The target was a DUF4352 domain-containing protein from Cyanobacteriota.

Target sequence: MEVKVNELVYKILAADLEPLNPETQSLKLTIRCTNTNPRYDAVLAGSSLRLLIEDVPRAPTNNFYEVVSNQSALEGEFVFEVPTTVSTVVLQISDDTSEAIGQIPIQLSSANP

Starting nanobody, numbered sequentially along the chain: EVQLQASGGGLVQAGGSLRLSCAASGRTSSILLTAWFRQAPGKEREFVTAIIWINGKTSYTDSVKGRFTISRDNAKNTVYLEMNSLKPEDTAVYYCATLTFLRNGQLSDPDAYKYWGQGTQVTVSS

The predicted pose of the binder on its target:
Amino acid sequence: MEVKVNELVYKILAADLEPLNPETQSLKLTIRCTNTNPRYDAVLAGSSLRLLIEDVPRAPTNNFYEVVSNQSALEGEFVFEVPTTVSTVVLQISDDTSEAIGQIPIQLSSANP
Amino acid sequence: EVQLQASGGGLVQAGGSLRLSCAASGRTSSILLTAWFRQAPGKEREFVTAIIWINGKTSYTDSVKGRFTISRDNAKNTVYLEMNSLKPEDTAVYYCATLTFLRNGQLSDPDAYKYWGQGTQVTVSS
């Protein structure tokens, strides 16, 4: 599951669910960001990620900010709170200097009451 | 509504050092990243370095790596650029700029930065 937004490629490597309480669960996404720009560094920032839950955008609950060197990749973890009743969500990725938006649908394969 | 004041420029001989400051005022709690750009006469404004305030991660353009160091003092809302081993090619007006929202994207694009300080002149003589 991957998408390219401008010169950054995003691939979901893992999606881990953990119960928080009967009504909510924690979704941890492990994402690899590859910077294909041959010259300039970029930022991978959690503040540009949203998880669409029934079309309502939700921000990550953790702070992740890293510099991705040109022609390099790194992995980050991004955590979201998701209702236990939801089986599908959409990761939305935006780029600060453009109107480009990438989306990756995610099936939540295990719900633990 | 962030205001930036760059200072510390001057005339220095090649091989010398200067320390620039970028002091922020206004809604400074919203600042997430500060960058330095420079503009030599007849050239476009170019990226020099940046620092992310929350974690201290930095980026440097190749021509200044090992010679320039960016740092921050969040208590003073100030970012510093320590420039060592200065060369005549470093002569430029230096500008600081900030972002109050980090999105994924390239650090080098000046259009991504909302707030800019006035420039401070750095002149390196041989």

All structures and binding effects here are computed predictions, not experimental measurements.

Against the parent sequence (the best design so far, initially the starting nanobody), I54R was predicted to be worse. The binder's I54, in CDR2, had only grazed target Y65. The variant could not be placed reliably on the target, and the loss of so slight a contact did not explain why.

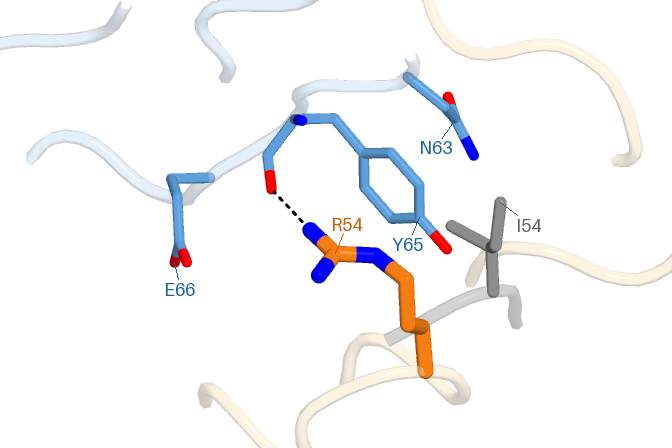
I54R near target N63, Y65 and E66, with the old side chain gray, the new one orange and target residues blue. Only one of the repeated predictions is pictured each time, with dashes for its possible hydrogen bonds; the text counts only contacts that most of the models share.

What I54Y+F101L+L102Q did was sharply reduce predicted binding. In the binder's CDR3, F101 had rested on target S47, while L102 had lain against target Y65 and hydrogen-bonded to S47 through its backbone. No dependable pose emerged, and none of the three mutations could be singled out.

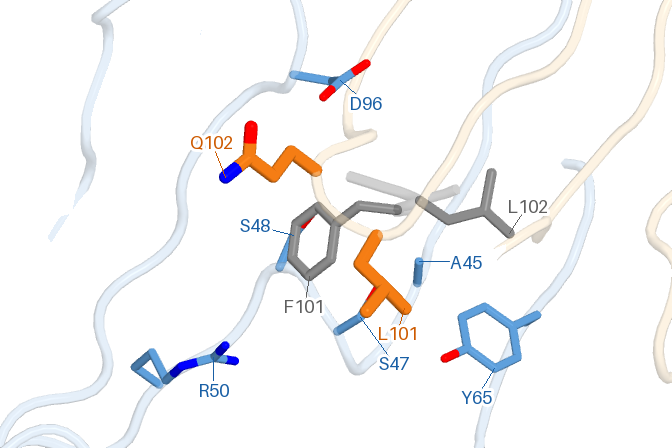
F101L and L102Q overlaid on the parent's pose, near target S47, S48 and Y65.

S59R gave a much worse binder in the model. The binder's S59, in CDR2, had sat against target D41 and hydrogen-bonded to it, whereas the variant's placement was uncertain. Although arginine complements aspartate in charge, this spot probably required the short reach of a serine hydroxyl.

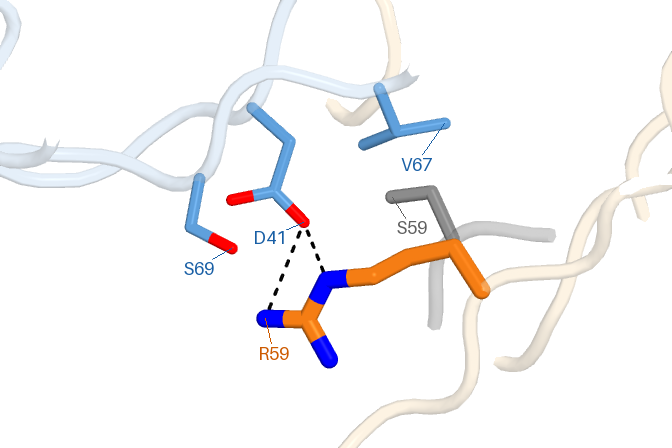
S59R near target D41, V67 and S69.

Compared with the parent sequence, Q106M was predicted to be better. The binder's Q106, in CDR3, had touched only target N37, while methionine reached L8, N37, Y40 and A42. Its flexible, nonpolar side chain seemed to cover this partly hydrophobic patch more fully. The mutation was carried forward.

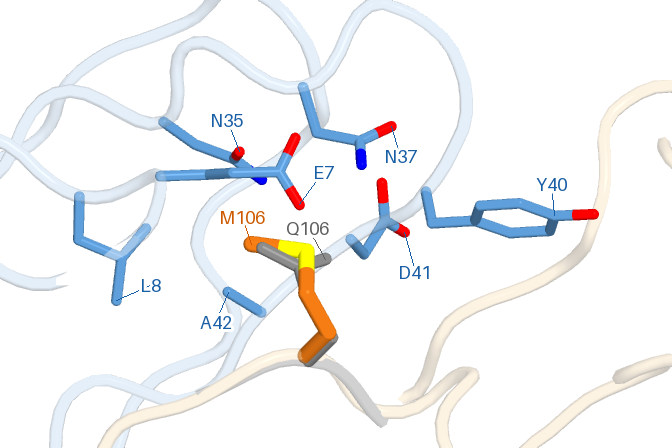
Q106M among target L8, N37, Y40 and A42.

The effect of A112R was a large boost in predicted binding. The binder's A112, in CDR3, had hardly reached target D96, but arginine lay against it and formed a salt bridge. That charge pairing apparently outweighed the contacts lost between binder N104 and target Y10 and between binder L107 and target D41. This variant became the parent sequence.

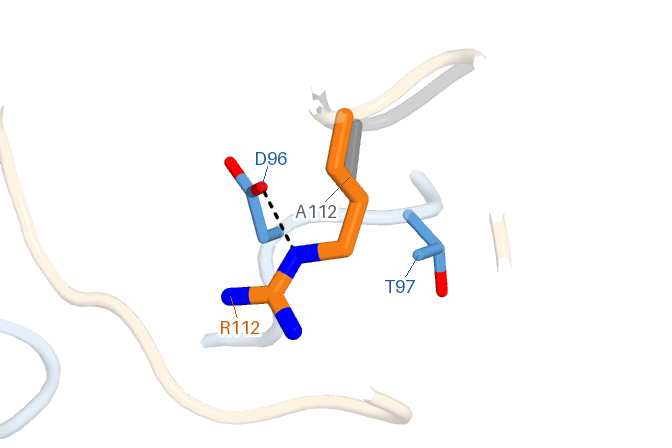
A112R beside target D96 and T97.

K57H brought essentially no change in predicted binding. In CDR2, histidine stayed against target E66 and replaced lysine's salt bridge with a hydrogen bond. Binder N104 gained a hydrogen bond to the target S94 backbone, while binder I54 left target Y65. Either polar partner seemed acceptable to E66, and the parent sequence was retained.

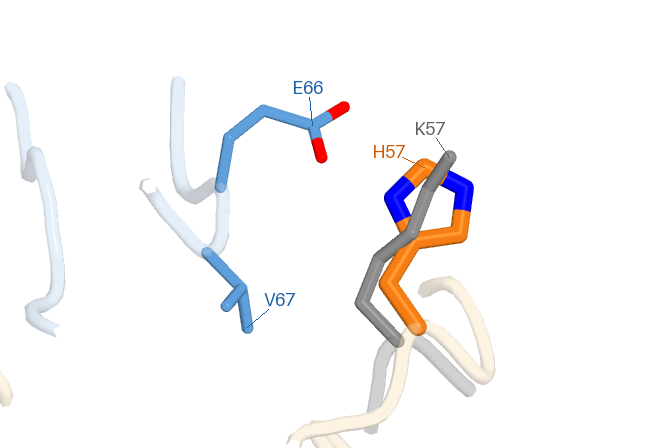
K57H beside target E66 and V67.

Relative to the parent sequence, K57R+F101M+R103F was predicted to be worse. The binder's R57 preserved the salt bridge to target E66. Its M101 took over the contacts with target S47 and Y65 that binder L102 lost, and its F103 lay against target V43 instead of D96. Binder N104 also exchanged its backbone hydrogen bond to target S48 for a side-chain one. Removing a positive charge near D96 may have hurt, but no mutation was isolated.

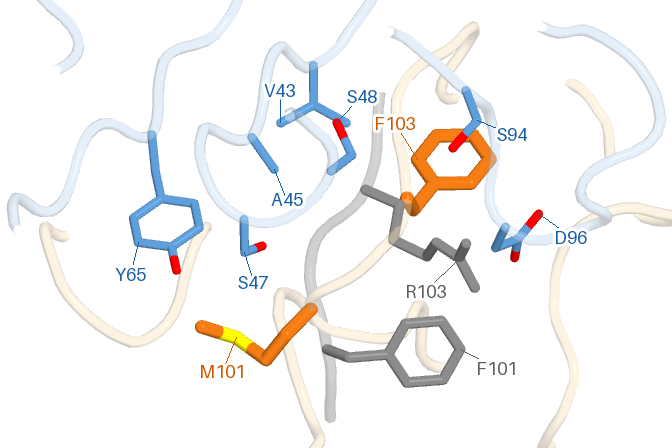
F101M and R103F near target V43, S47, Y65 and D96.

What L99A+R103I+R112E did was greatly weaken modelled binding. Binder position 99, in CDR3, had no lasting target contact before or after, and I103 touched target D95 and D96. Glutamate at 112 lost the salt bridge to D96, and binder L102 lost its hold on target S47 and Y65. The charge reversal was a plausible cause, given the earlier gain from R112, though the other mutations may have contributed.

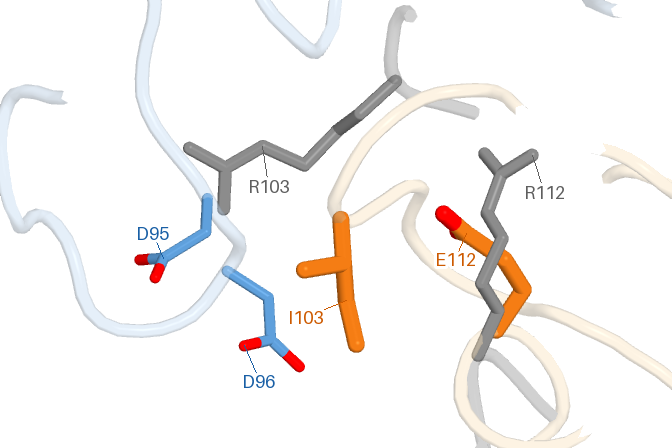
R103I and R112E near target D95 and D96, with the old binder overlaid on the new pose.

L107Y made for a far worse predicted binder. The binder's L107, in CDR3, had rested on target V43 and shared a backbone-to-backbone hydrogen bond with target D41. Tyrosine touched D41, A42 and V43 but lost that bond, and binder I54 slipped off target Y65. The bulky ring probably disturbed the backbone pairing.

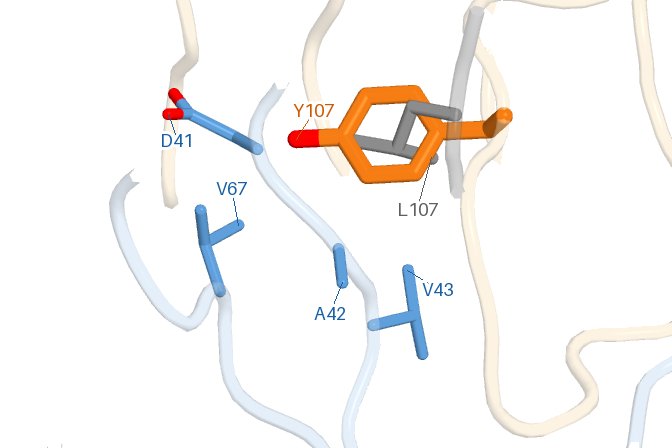
L107Y beside target D41, A42 and V43.

Against the parent sequence, L107F was predicted to be far worse. Phenylalanine touched the same target residues as tyrosine and likewise lost the backbone bond to D41. This suggested that the problem was the aromatic ring rather than tyrosine's hydroxyl, and that broader contact could not replace the hydrogen bond.

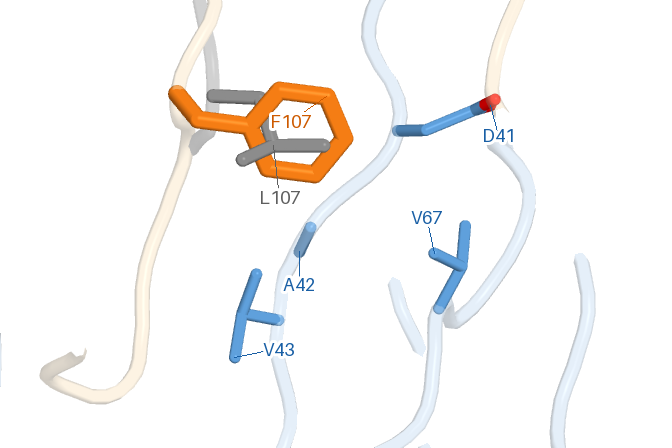
L107F beside target D41, A42 and V43.

The effect of I54R+K57H+M106R was to boost predicted binding. The binder's R54 kept isoleucine's contact with target Y65 and added hydrogen bonds to Y65 and the N63 backbone. Binder H57 hydrogen-bonded to target E66, and binder N55 switched its bond from the Y65 backbone to E66. R106 traded methionine's patch for a salt bridge with target E7, while binder N104 gained contact with target Y10 and a bond to the S94 backbone.

Alone on earlier parents, I54R had been unfavorable and K57H neutral, so the gain could have come from R106 or from the combination. All three mutations were carried forward.

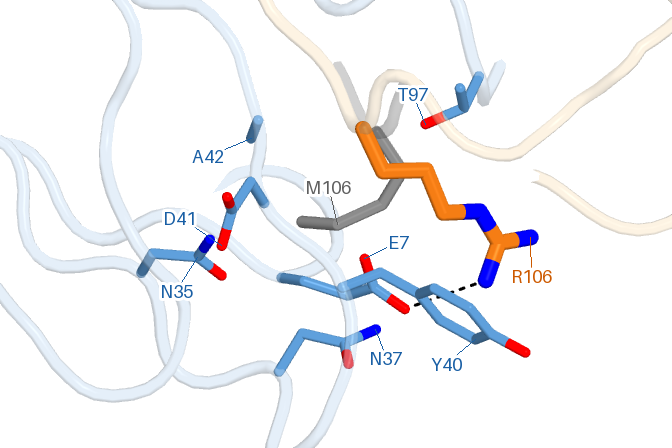
M106R near target E7, N37, Y40 and A42.

I52N yielded a much worse binder in the model. The binder's I52, in CDR2, had spanned target Y65, E66 and V67, and no convincing pose was found with asparagine. A polar amide was probably a poor substitute for a branched hydrocarbon against the tyrosine ring and valine.

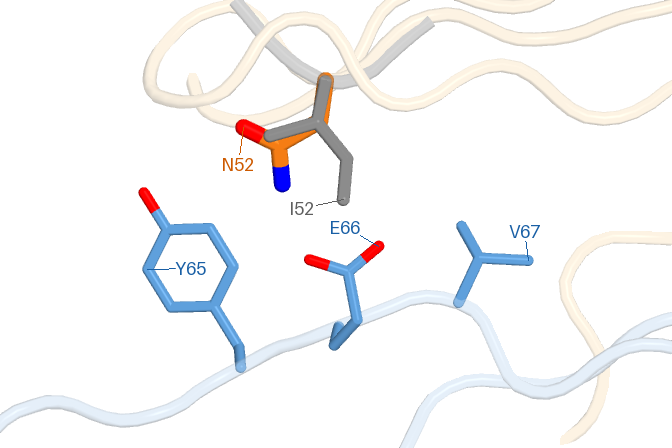
I52N overlaid on the parent's pose, near target Y65, E66 and V67.

Compared with the parent sequence, G105N was predicted to be far worse. This CDR3 position kept its backbone pairing with target V43, and the new side chain touched target D96. However, neighboring binder N104 lost its hydrogen bonds to the backbones of target S94 and D96, gaining one to S48. Glycine probably left the room or flexibility that N104 needed to settle.

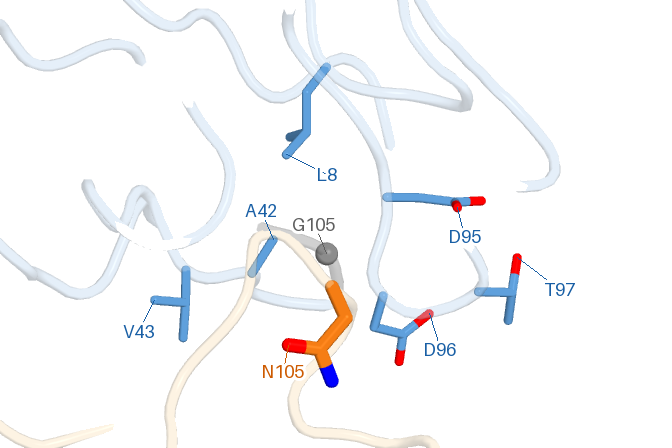
G105N near target V43, D95 and D96.

What H57L did was reduce predicted binding. Leucine still touched target E66 but could not hydrogen-bond to it. Binder I52 and N55 also lost their interactions with E66, and binder R54 lost its bond to the target N63 backbone. A polar residue at 57 thus appeared to support the surrounding CDR2 network.

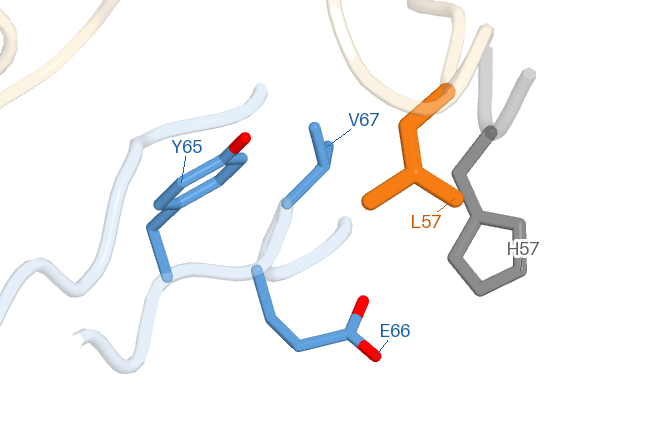
H57L near target Y65, E66 and V67.

H57D gave a far worse predicted binder. Where histidine had hydrogen-bonded to target E66, aspartate introduced a like charge, and the variant had no reliable pose. Repulsion was a likely reason why it fared worse than the merely nonpolar leucine.

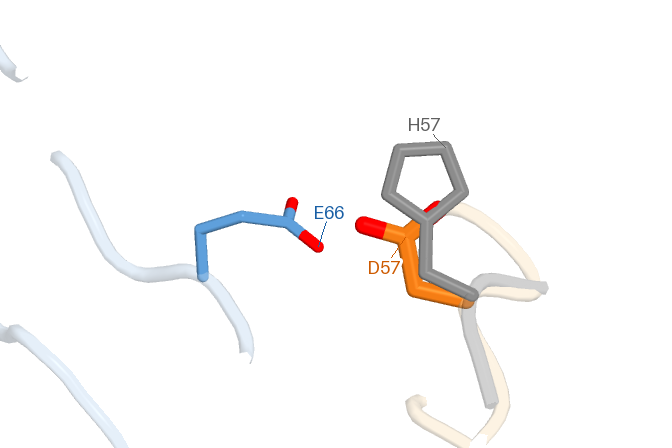
H57D overlaid on the parent's pose, beside target E66.

Relative to the parent sequence, R54A was predicted to be worse. Alanine still touched target Y65 but gave up the hydrogen bonds to Y65 and the N63 backbone, and binder N55 returned from target E66 to the Y65 backbone. Arginine therefore seemed useful here. Since it had been unfavorable in the starting nanobody, its value probably depended on the other mutations.

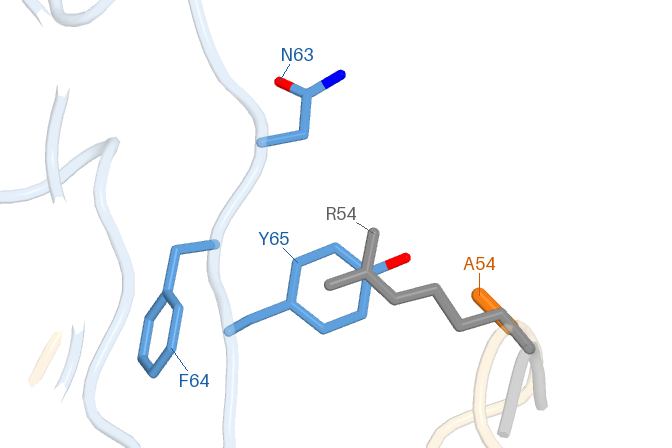
R54A near target N63, F64 and Y65.

The effect of S59G was a steep drop in predicted binding. Glycine removed the hydroxyl that had bonded to target D41, and the model could not settle on a pose. With both a larger and a smaller residue unfavorable, serine's particular fit appeared important.

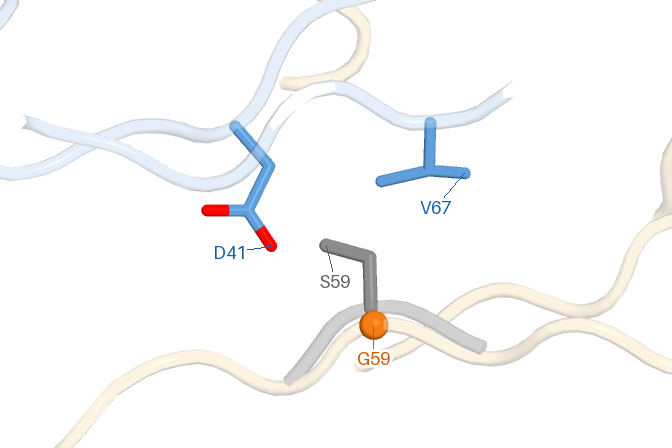
S59G overlaid on the parent's pose, near target D41 and V67.

I52F+G105S+L107A produced a much worse binder in the model. The mutations enlarged the side chain facing target Y65, E66 and V67, added one at the glycine paired with target V43, and shortened the leucine resting on V43. No trustworthy pose was obtained. Each position had already proved sensitive, so the loss could not be assigned to one.

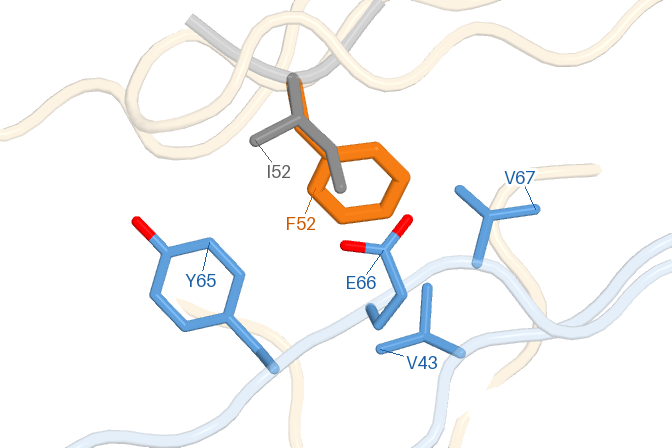
I52F overlaid on the parent's pose, near target V43, Y65, E66 and V67.

Against the parent sequence, L32V+S59R+L107S was predicted to be far worse. The binder's L32, in CDR1, had touched target Y65, while S59 and L107 had both hydrogen-bonded to target D41. The variant's placement was unresolved. S59R alone had been very damaging earlier and might have sufficed, leaving the separate effects of L32V and L107S unknown.

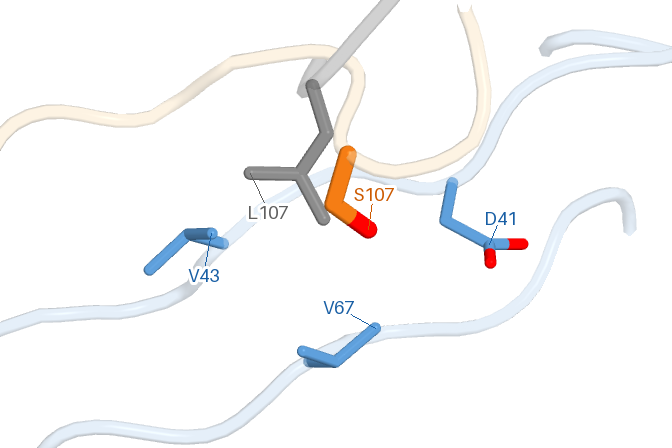
L107S near target D41, V43 and V67.

The best design overall carried I54R+K57H+Q106R+A112R relative to the start. It was predicted to bind far better than the starting nanobody, with a confidently modelled interface.

Final sequence: EVQLQASGGGLVQAGGSLRLSCAASGRTSSILLTAWFRQAPGKEREFVTAIIWRNGHTSYTDSVKGRFTISRDNAKNTVYLEMNSLKPEDTAVYYCATLTFLRNGRLSDPDRYKYWGQGTQVTVSS

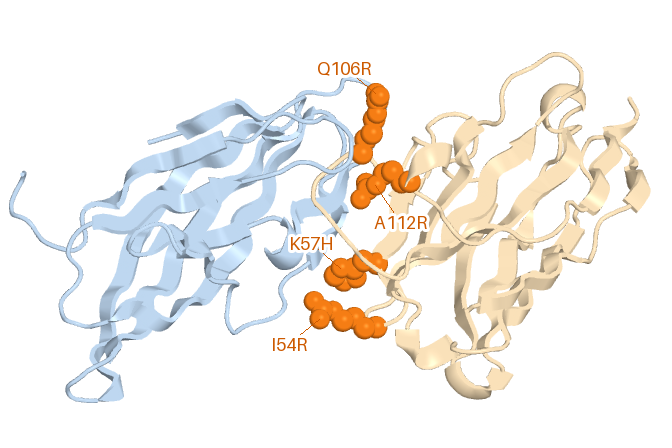
The final complex, with the target pale blue, the binder pale orange and side chains differing from the start as orange spheres.

For this target, the predictions favored a CDR3 whose backbone paired with target V43 and D41, with glycine at binder position 105 and leucine at 107. Beside them, binder N104 hydrogen-bonded to target Y10, A45, S48, S94 and D96, though it was never mutated. Positive side chains suited the nearby acids, most clearly binder R112 at target D96, which binder R103 also engaged. At binder position 106, methionine improved on glutamine, and arginine reaching target E7 was part of the best combination.

In CDR2, the predictions favored isoleucine at 52 against target Y65 and V67, serine at 59 for target D41, and a hydrogen-bond donor such as histidine or lysine at 57 for target E66. Arginine at 54 was favored only alongside the other mutations. They argued against aromatic rings at binder position 107, asparagine at 52 or 105, leucine or aspartate at 57, arginine or glycine at 59, and probably a negative charge facing target D96.